The starting design was a nanobody (VHH) modelled against a largely helical surface of an IS982 family transposase from an unclassified Hydrotalea.

Target sequence: MHNIKTNFDKIVEVLKDILGEAVNEKGNFKRRGVVPRFSDIEVMALSFTAECLSIDSEHYLFSKLTSEYAVEFENIIGRRQYNDRRKFLFEKTE

Starting design: QVQLVESGGGLVQAGGSLRLSCAASGRILRILLDGWFRQAQGKEREFVATIITRGGTTYYTNSVKGRFTISRDDATNTVYLQMNSLKPEDTAIYYCAALVVLSSGKNQGKLVSYYWGQGTQVTVSS

Predicted structure:
């Protein structure tokens, strides 16, 4: 049984502490356009959560989010958008 | 049980250099990020530098950019802070911190926890 919400929340708190000077109050680095529903901090935290839980499949991750964590992740973005933003934020990640 | 142990602190003259090390030990599956923080006497602890283990992306507080470099050795789970061009205002206790994946052994087998070292004193004389 994966503990996605618990790990996600812990990592969000850590990232806000560490990156608070680099992100705005909504958890985003400087950007143009519409403020995203799912912040940059949240994208990073979800990626770290998947790594922590050894969830290698983004399809599986999003299946769990939508089926078991829908209330906790009501602000979630689409899987493709998540993948694109994750790669942009980490630059050296697969 | 995870233990972070800092070393490399000491007394140095302004303009000098020091290299801090922080070795992580215990039943660690993975370190997700490492950070260095510092606390000068009478002040709150402040962020200095962090490194994200996957990809190696680094972040620094403005006052140390260009002078301090964070790095890590993945094989030994050791994080370093190379401090160059030291100034008296860099005087503080330096703490390492790590976001760690642990094996807890139950159905959820893995947990994320945040750990701090004991601190190492850095004193920069004018």
């Amino acid at each position: 049984m994966h503990n996605i919400k618990t790990n996600f929340d812990k990592i969000v708190e850590v990232l806000k502490d560490i990156l608070g000077e680099a992100v705005n109050e909504k958890g985003n680095f400087k950007r143009r356009g519409v403020v995203p529903r799912f912040s940059d901090i949240e994208v990073m935290a979800l990626s770290f959560t998947a790594e922590c839980l050894s969830i290698d499949s983004e399809h599986y991750l999003f299946s769990k989010l939508t089926s078991e964590y829908a209330v906790e992740f009501e602000n979630i973005i689409g899987r493709r958008q998540y993948n694109d933003r994750r790669k942009f934020l980490f630059e050296k990640t697969e | 049980q995870v233990q972070l142990v800092e070393s490399g602190g000491g007394l140095v003259q302004a303009g000098g250099s020091l290299r801090l090390s922080c070795a992580a030990s215990g039943r660690i599956l993975r370190i997700l990020l490492d950070g260095w923080f510092r606390q000068a006497q009478g002040k709150e602890r402040e962020f200095v530098a962090t490194i994200i283990t996957r990809g190696g992306t680094t972040y620094y507080t403005n006052s140390v950019k260009g002078r301090f470099t964070i790095s890590r050795d993945d094989a030994t789970n050791t994080v370093y802070l190379q401090m160059n061009s030291l100034k008296p205002e860099d005087t503080a206790i330096y703490y390492c911190a790590a976001l760690v994946v642990l094996s807890s052994g139950k159905n959820q087998g893995k947990l994320v926890s945040y750990y701090w070292g004991q601190g190492t004193q850095v004193t920069v004389s004018s």

All structures and binding effects described here were computed by structure prediction, not measured in a laboratory. Numbering is sequential along each chain and follows no antibody scheme.

The binder's CDR1 lay against target Ile18, Phe48 and Glu51, and CDR2 reached a hydrophobic patch including Met44 and Phe90. CDR3 covered target Ile11, Val14 and Cys52. Each variant was made from, and compared with, the best design so far, called the reference.

## Variant 1: Y59H

Binder Tyr59, in CDR2, rested against target Leu19 and Phe29. Replacing it with histidine seemed to lower predicted affinity, and the starting design remained the reference. The variant could not be placed reliably, so its contacts were unknown, but a smaller, more polar ring may have suited these hydrophobic neighbours less well.

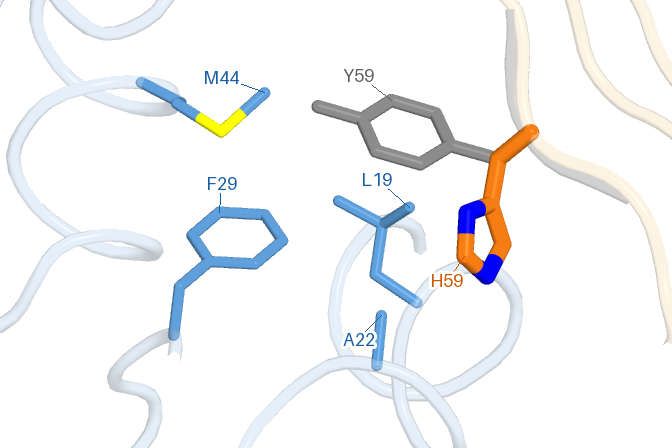
Y59H is overlaid on the earlier pose, with the old side chain gray, the new one orange, and target Leu19, Ala22, Phe29 and Met44 blue. Throughout, dashed lines are the polar contacts of just the one model drawn; the text counts only contacts that most of the models share.

## Variant 2: L33N

Asparagine replaced CDR1 Leu33, which touched target Ile18. This variant would be expected to bind more weakly than the reference, and it was dropped. No dependable pose emerged here either, though a polar amide was plausibly a poor partner for isoleucine.

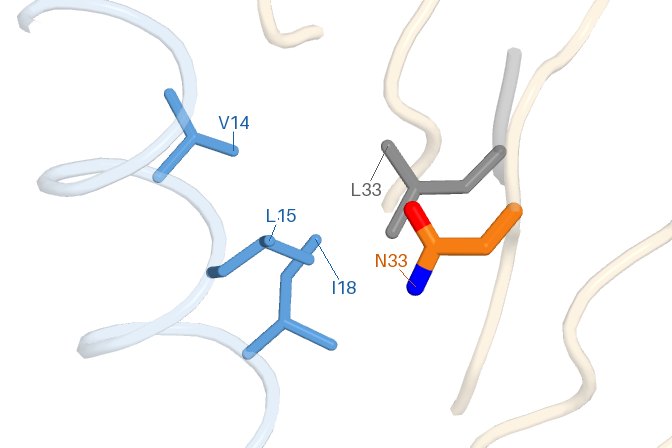
L33N is shown with target Val14, Leu15 and Ile18.

## Variant 3: I52L+K110Q

CDR2 Ile52 sat against target Met44, Phe48 and Phe90, while CDR3 Lys110 touched target Cys52 and hydrogen-bonded to target Ser54. With I52L+K110Q, predicted binding held steady, and the reference stood. Leucine kept the same hydrophobic partners, whereas glutamine kept the cysteine contact without the hydrogen bond. That bond may have been dispensable, although compensation between the substitutions could not be excluded.

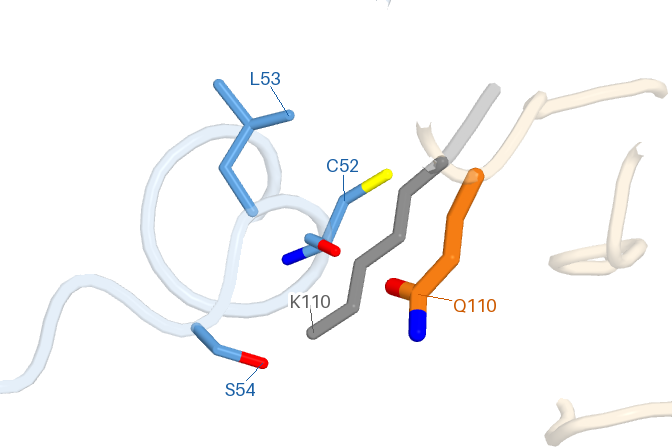
K110Q is shown with target Cys52, Leu53 and Ser54.

## Variant 4: T57A

Thr57, in CDR2, only grazed target Leu89 and Phe90. Taken on its own, T57A appeared to favor binding strongly in the model, and this variant became the reference.

Ala57 nestled against target Phe90 and Glu91 and formed a backbone-to-backbone hydrogen bond with Phe90. Binder Gly55 gained a similar bond with target Lys92, although binder Arg54 lost its hydrogen bond to target Ser47. The smaller side chain probably let the loop approach closely enough for the main chains to pair.

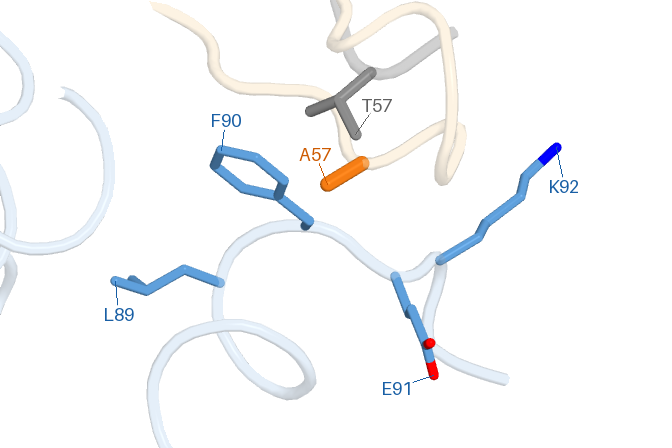
T57A is shown with target Leu89, Phe90, Glu91 and Lys92.

## Variant 5: R54S

CDR2 Arg54 formed a salt bridge with target Glu51 but also lay near the positive charge of target Arg86. R54S seemed to leave predicted affinity about where it was, and was not retained. The serine merely brushed target Phe90. Losing an attraction and a repulsion together may have had little net effect.

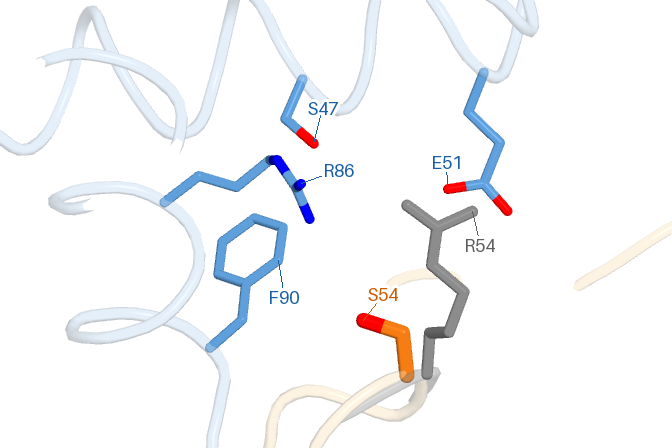
R54S is shown with target Ser47, Glu51, Arg86 and Phe90.

## Variant 6: R54E+V101I

This pair reversed the charge of binder Arg54, between target Glu51 and Arg86, and enlarged CDR3 Val101, which scarcely reached target Cys52. The variant would be expected to bind more tightly, and it became the reference.

Glu54 formed a salt bridge with target Arg86 and lay against Phe90, despite the like charge of Glu51 nearby. Binder Ile101 made contact with that same target glutamate. The new charge pairing, the added packing or both could have accounted for the gain.

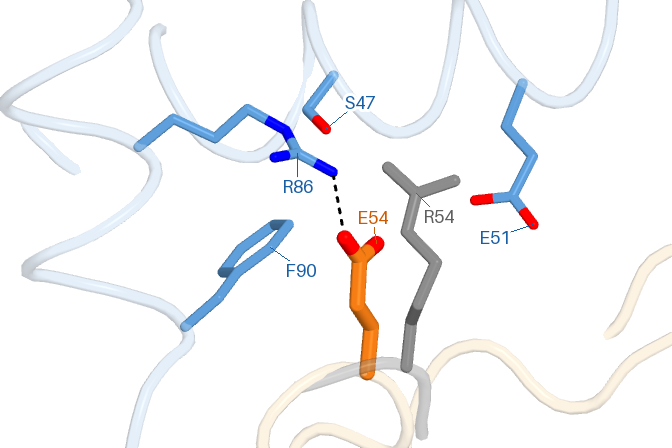
R54E is shown with target Ser47, Glu51, Arg86 and Phe90.

## Variant 7: K106R

Lys106, in CDR3, had no persistent contact with the target. Modelled binding held steady after K106R, and the reference was unchanged. Arginine likewise found no lasting partner, so preserving the charge at an unengaged position presumably mattered little.

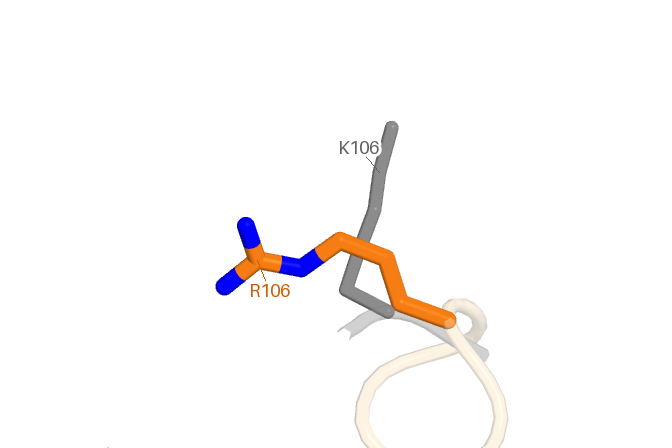
K106R is shown with no target residue near enough to draw.

## Variant 8: L32V+G55M

CDR1 Leu32 touched target Phe48, and CDR2 Gly55 shared a backbone hydrogen bond with target Lys92. Taken together, L32V+G55M appeared to disfavor predicted binding strongly, and both were discarded.

Val32 still reached Phe48. Met55 lay against target Phe90 and Glu91 but lacked the Lys92 bond, and binder Gly56 and Ala57 lost their backbone bonds to Phe90. A bulky replacement for glycine may have distorted the loop, though its effect was not isolated.

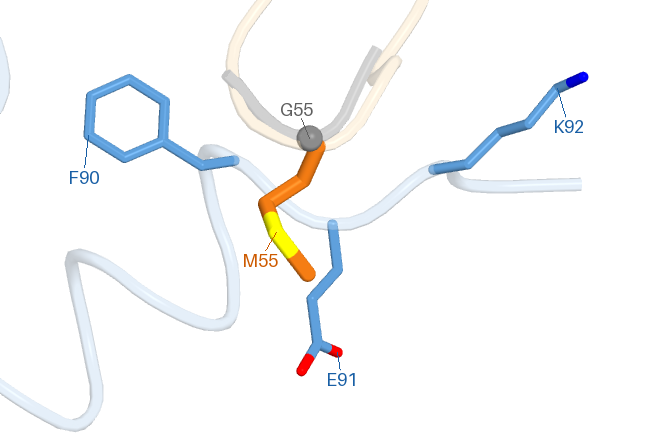
G55M is shown with target Phe90, Glu91 and Lys92.

## Variant 9: G55M+Y114H

Methionine again replaced binder Gly55, the backbone partner of target Lys92, while histidine replaced CDR3 Tyr114, which covered target Val14 and Ile18. The pair seemed to leave computed affinity lower, so the reference stayed.

His114 kept only the Val14 contact. Met55 again met target Phe90 and Glu91, and the backbone bonds from binder positions 55 and 56 disappeared. Binder Thr58, however, gained hydrogen bonds to the backbone of target Lys92 and Glu94, which perhaps cushioned the loss.

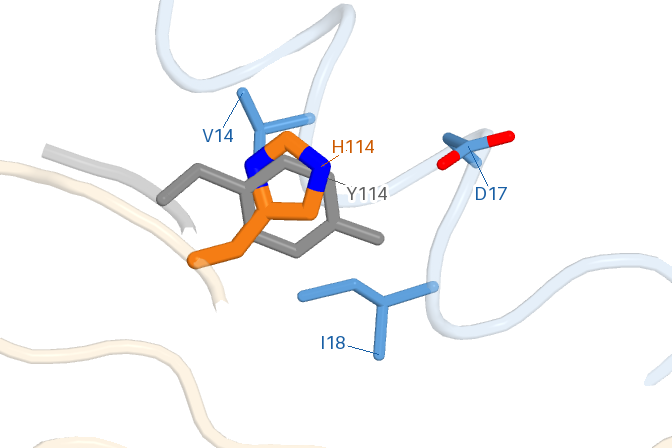
Y114H is shown with target Val14, Asp17 and Ile18.

## Variant 10: L33Y

An aromatic ring took the place of binder Leu33, beside target Ile18. Much weaker binding would be expected of this variant, and it was set aside. Tyr33 reached both Ile18 and Leu19 on the target, while binder Thr50 lost contact with Leu19. The larger side chain probably crowded the site.

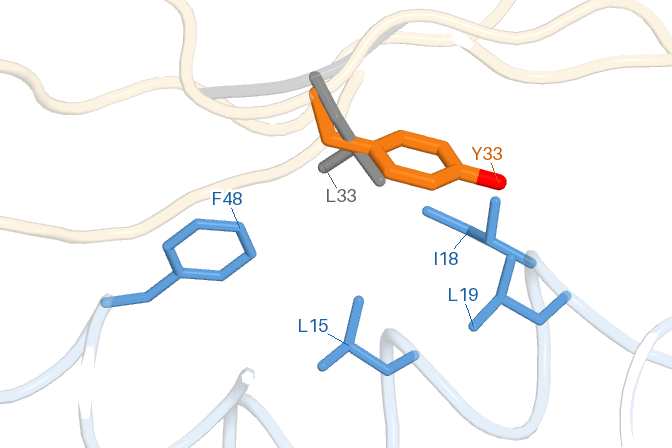
L33Y is shown with target Leu15, Ile18, Leu19 and Phe48.

## Variant 11: Y59G+I101M

In the reference, binder Tyr59 touched target Phe29 and hydrogen-bonded to the backbone of Leu89, while binder Ile101 met target Glu51. With Y59G+I101M, predicted binding deteriorated sharply, and neither substitution was kept.

Met101 extended to target Cys52 as well, but Gly59 made no stable contact, and binder Gly56 lost its backbone bond to target Phe90. Removal of the ring was the likelier cause, given the Y59H result, although methionine may have contributed.

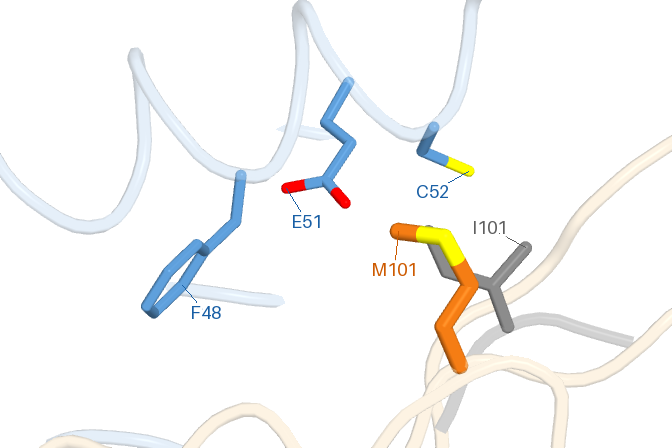
I101M is shown with target Phe48, Glu51 and Cys52.

## Variant 12: G55L+Y114R

Leucine replaced binder Gly55, which bonded to target Lys92, and arginine replaced binder Tyr114, which lay over target Val14 and Ile18. Together they appeared to disfavor binding heavily in the model, and the reference stood.

Both positions kept their contacts. Leu55 also reached target Phe90 and Glu91, and Arg114 added a salt bridge to target Asp17. The contacts therefore did not explain the decline.

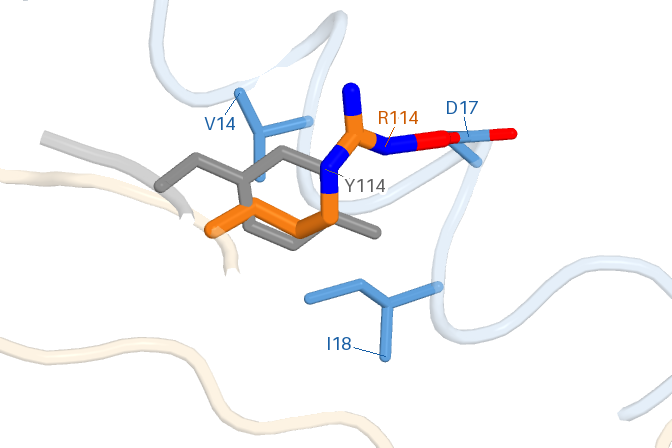
Y114R is shown with target Val14, Asp17 and Ile18.

## Variant 13: L32V+L111F

Binder Leu32 rested on target Phe48, and CDR3 Leu111 just skimmed target Cys52. L32V+L111F seemed to leave predicted affinity essentially unchanged, and was not carried forward. Each new residue behaved much like its predecessor, while contacts elsewhere were both gained and lost. The apparent tolerance of Val32 suggested that G55M had been the main liability in variant 8.

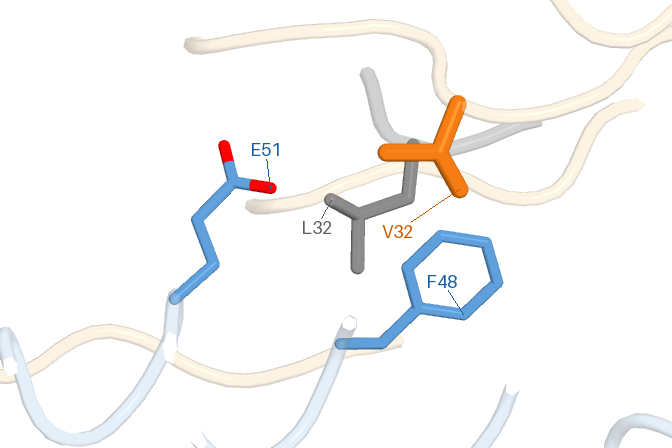
L32V is shown with target Phe48 and Glu51.

## Variant 14: E54P

Proline replaced binder Glu54, which paired with target Arg86, touched Phe90 and lay near Glu51. One would expect this variant to bind more weakly, and glutamate was retained. Pro54 had no salt bridge and only marginal contact with Phe90. Those losses, or proline's constraint on the backbone, probably outweighed any relief from charge repulsion.

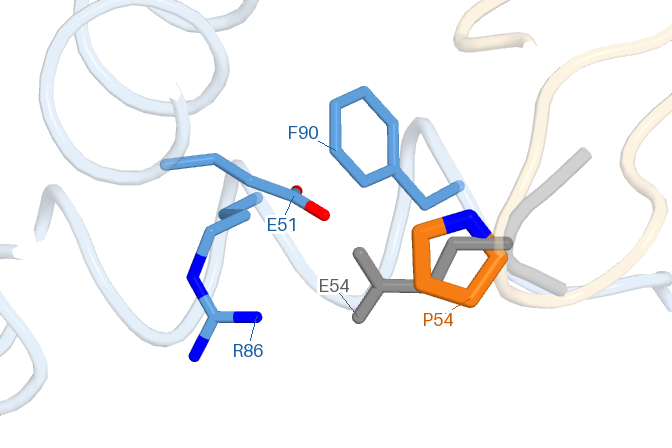
E54P is shown with target Glu51, Arg86 and Phe90.

## Variant 15: A57L

Binder Ala57 fitted against target Phe90 and Glu91 and bonded to the Phe90 backbone. On its own, A57L appeared to disfavor modelled binding greatly, so alanine stayed. Leu57 touched target Leu89 and Phe90, but the backbone bonds from binder positions 55, 56 and 57 vanished. Like threonine, leucine probably held the main chains apart.

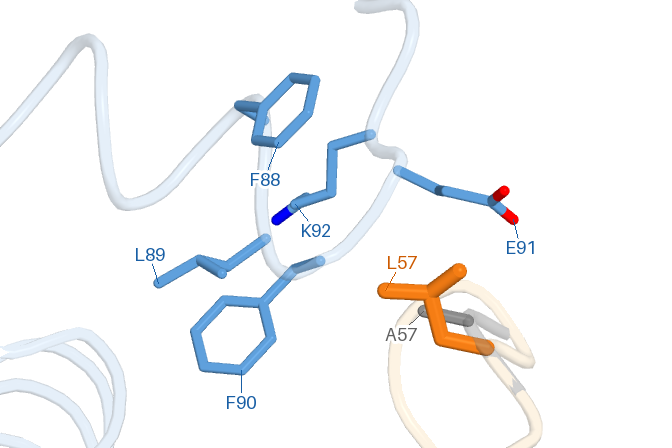
A57L is shown with target Phe88 through Lys92.

## Variant 16: L33V

L33V shortened the CDR1 leucine that touched target Ile18. Predicted binding improved, and the variant became the reference.

Val33 contacted target Phe48 as well as Ile18. Binder Thr50 gained a hydrogen bond to the Ile18 backbone, and binder Tyr59 reached target Leu19. A compact hydrophobic residue may have let the surfaces settle closer, consistent with the poorer predictions for polar asparagine and bulky tyrosine.

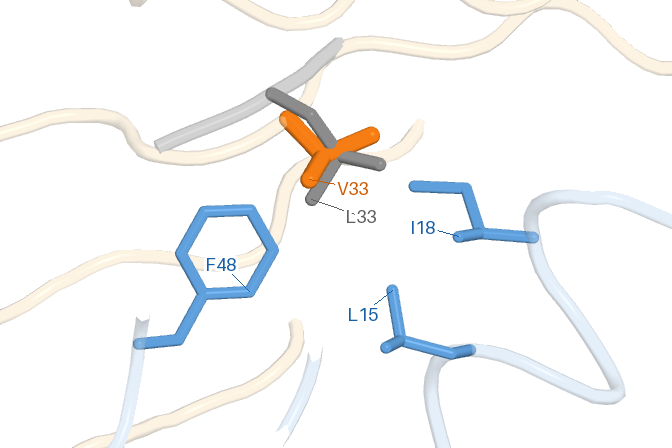
L33V is shown with target Leu15, Ile18 and Phe48.

## The resulting interface

The best design carried L33V+R54E+T57A+V101I. It was predicted to bind far better than the starting design, and its interface was modelled with confidence.

Final design: QVQLVESGGGLVQAGGSLRLSCAASGRILRILVDGWFRQAQGKEREFVATIITEGGATYYTNSVKGRFTISRDDATNTVYLQMNSLKPEDTAIYYCAALVILSSGKNQGKLVSYYWGQGTQVTVSS

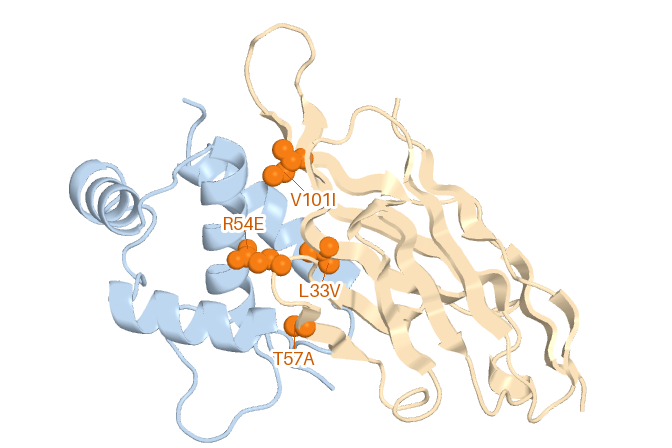
The final complex is shown with the target pale blue, the binder pale orange and the substituted side chains as orange spheres.

The predictions favored a CDR2 loop able to pair its backbone with the target's around Phe90 and Lys92. Alanine at binder position 57 gave the clearest gain, and every variant lacking Gly55 fared worse, although each carried a second substitution. They also favored a small hydrophobic residue at 33 against target Ile18 and Phe48, and tyrosine at 59 against target Leu19 and Phe29. Glutamate at 54, facing target Arg86, was favored jointly with isoleucine at 101. The case for keeping binder Tyr114 over target Val14 and Ile18 was less certain, since it was never changed alone.

The modelled results argued against bulk at binder positions 55 and 57, a polar or large residue at 33, proline at 54 and loss of Tyr59. Larger side chains often added contacts without improving predicted binding, and a close fit appeared to matter more to this target.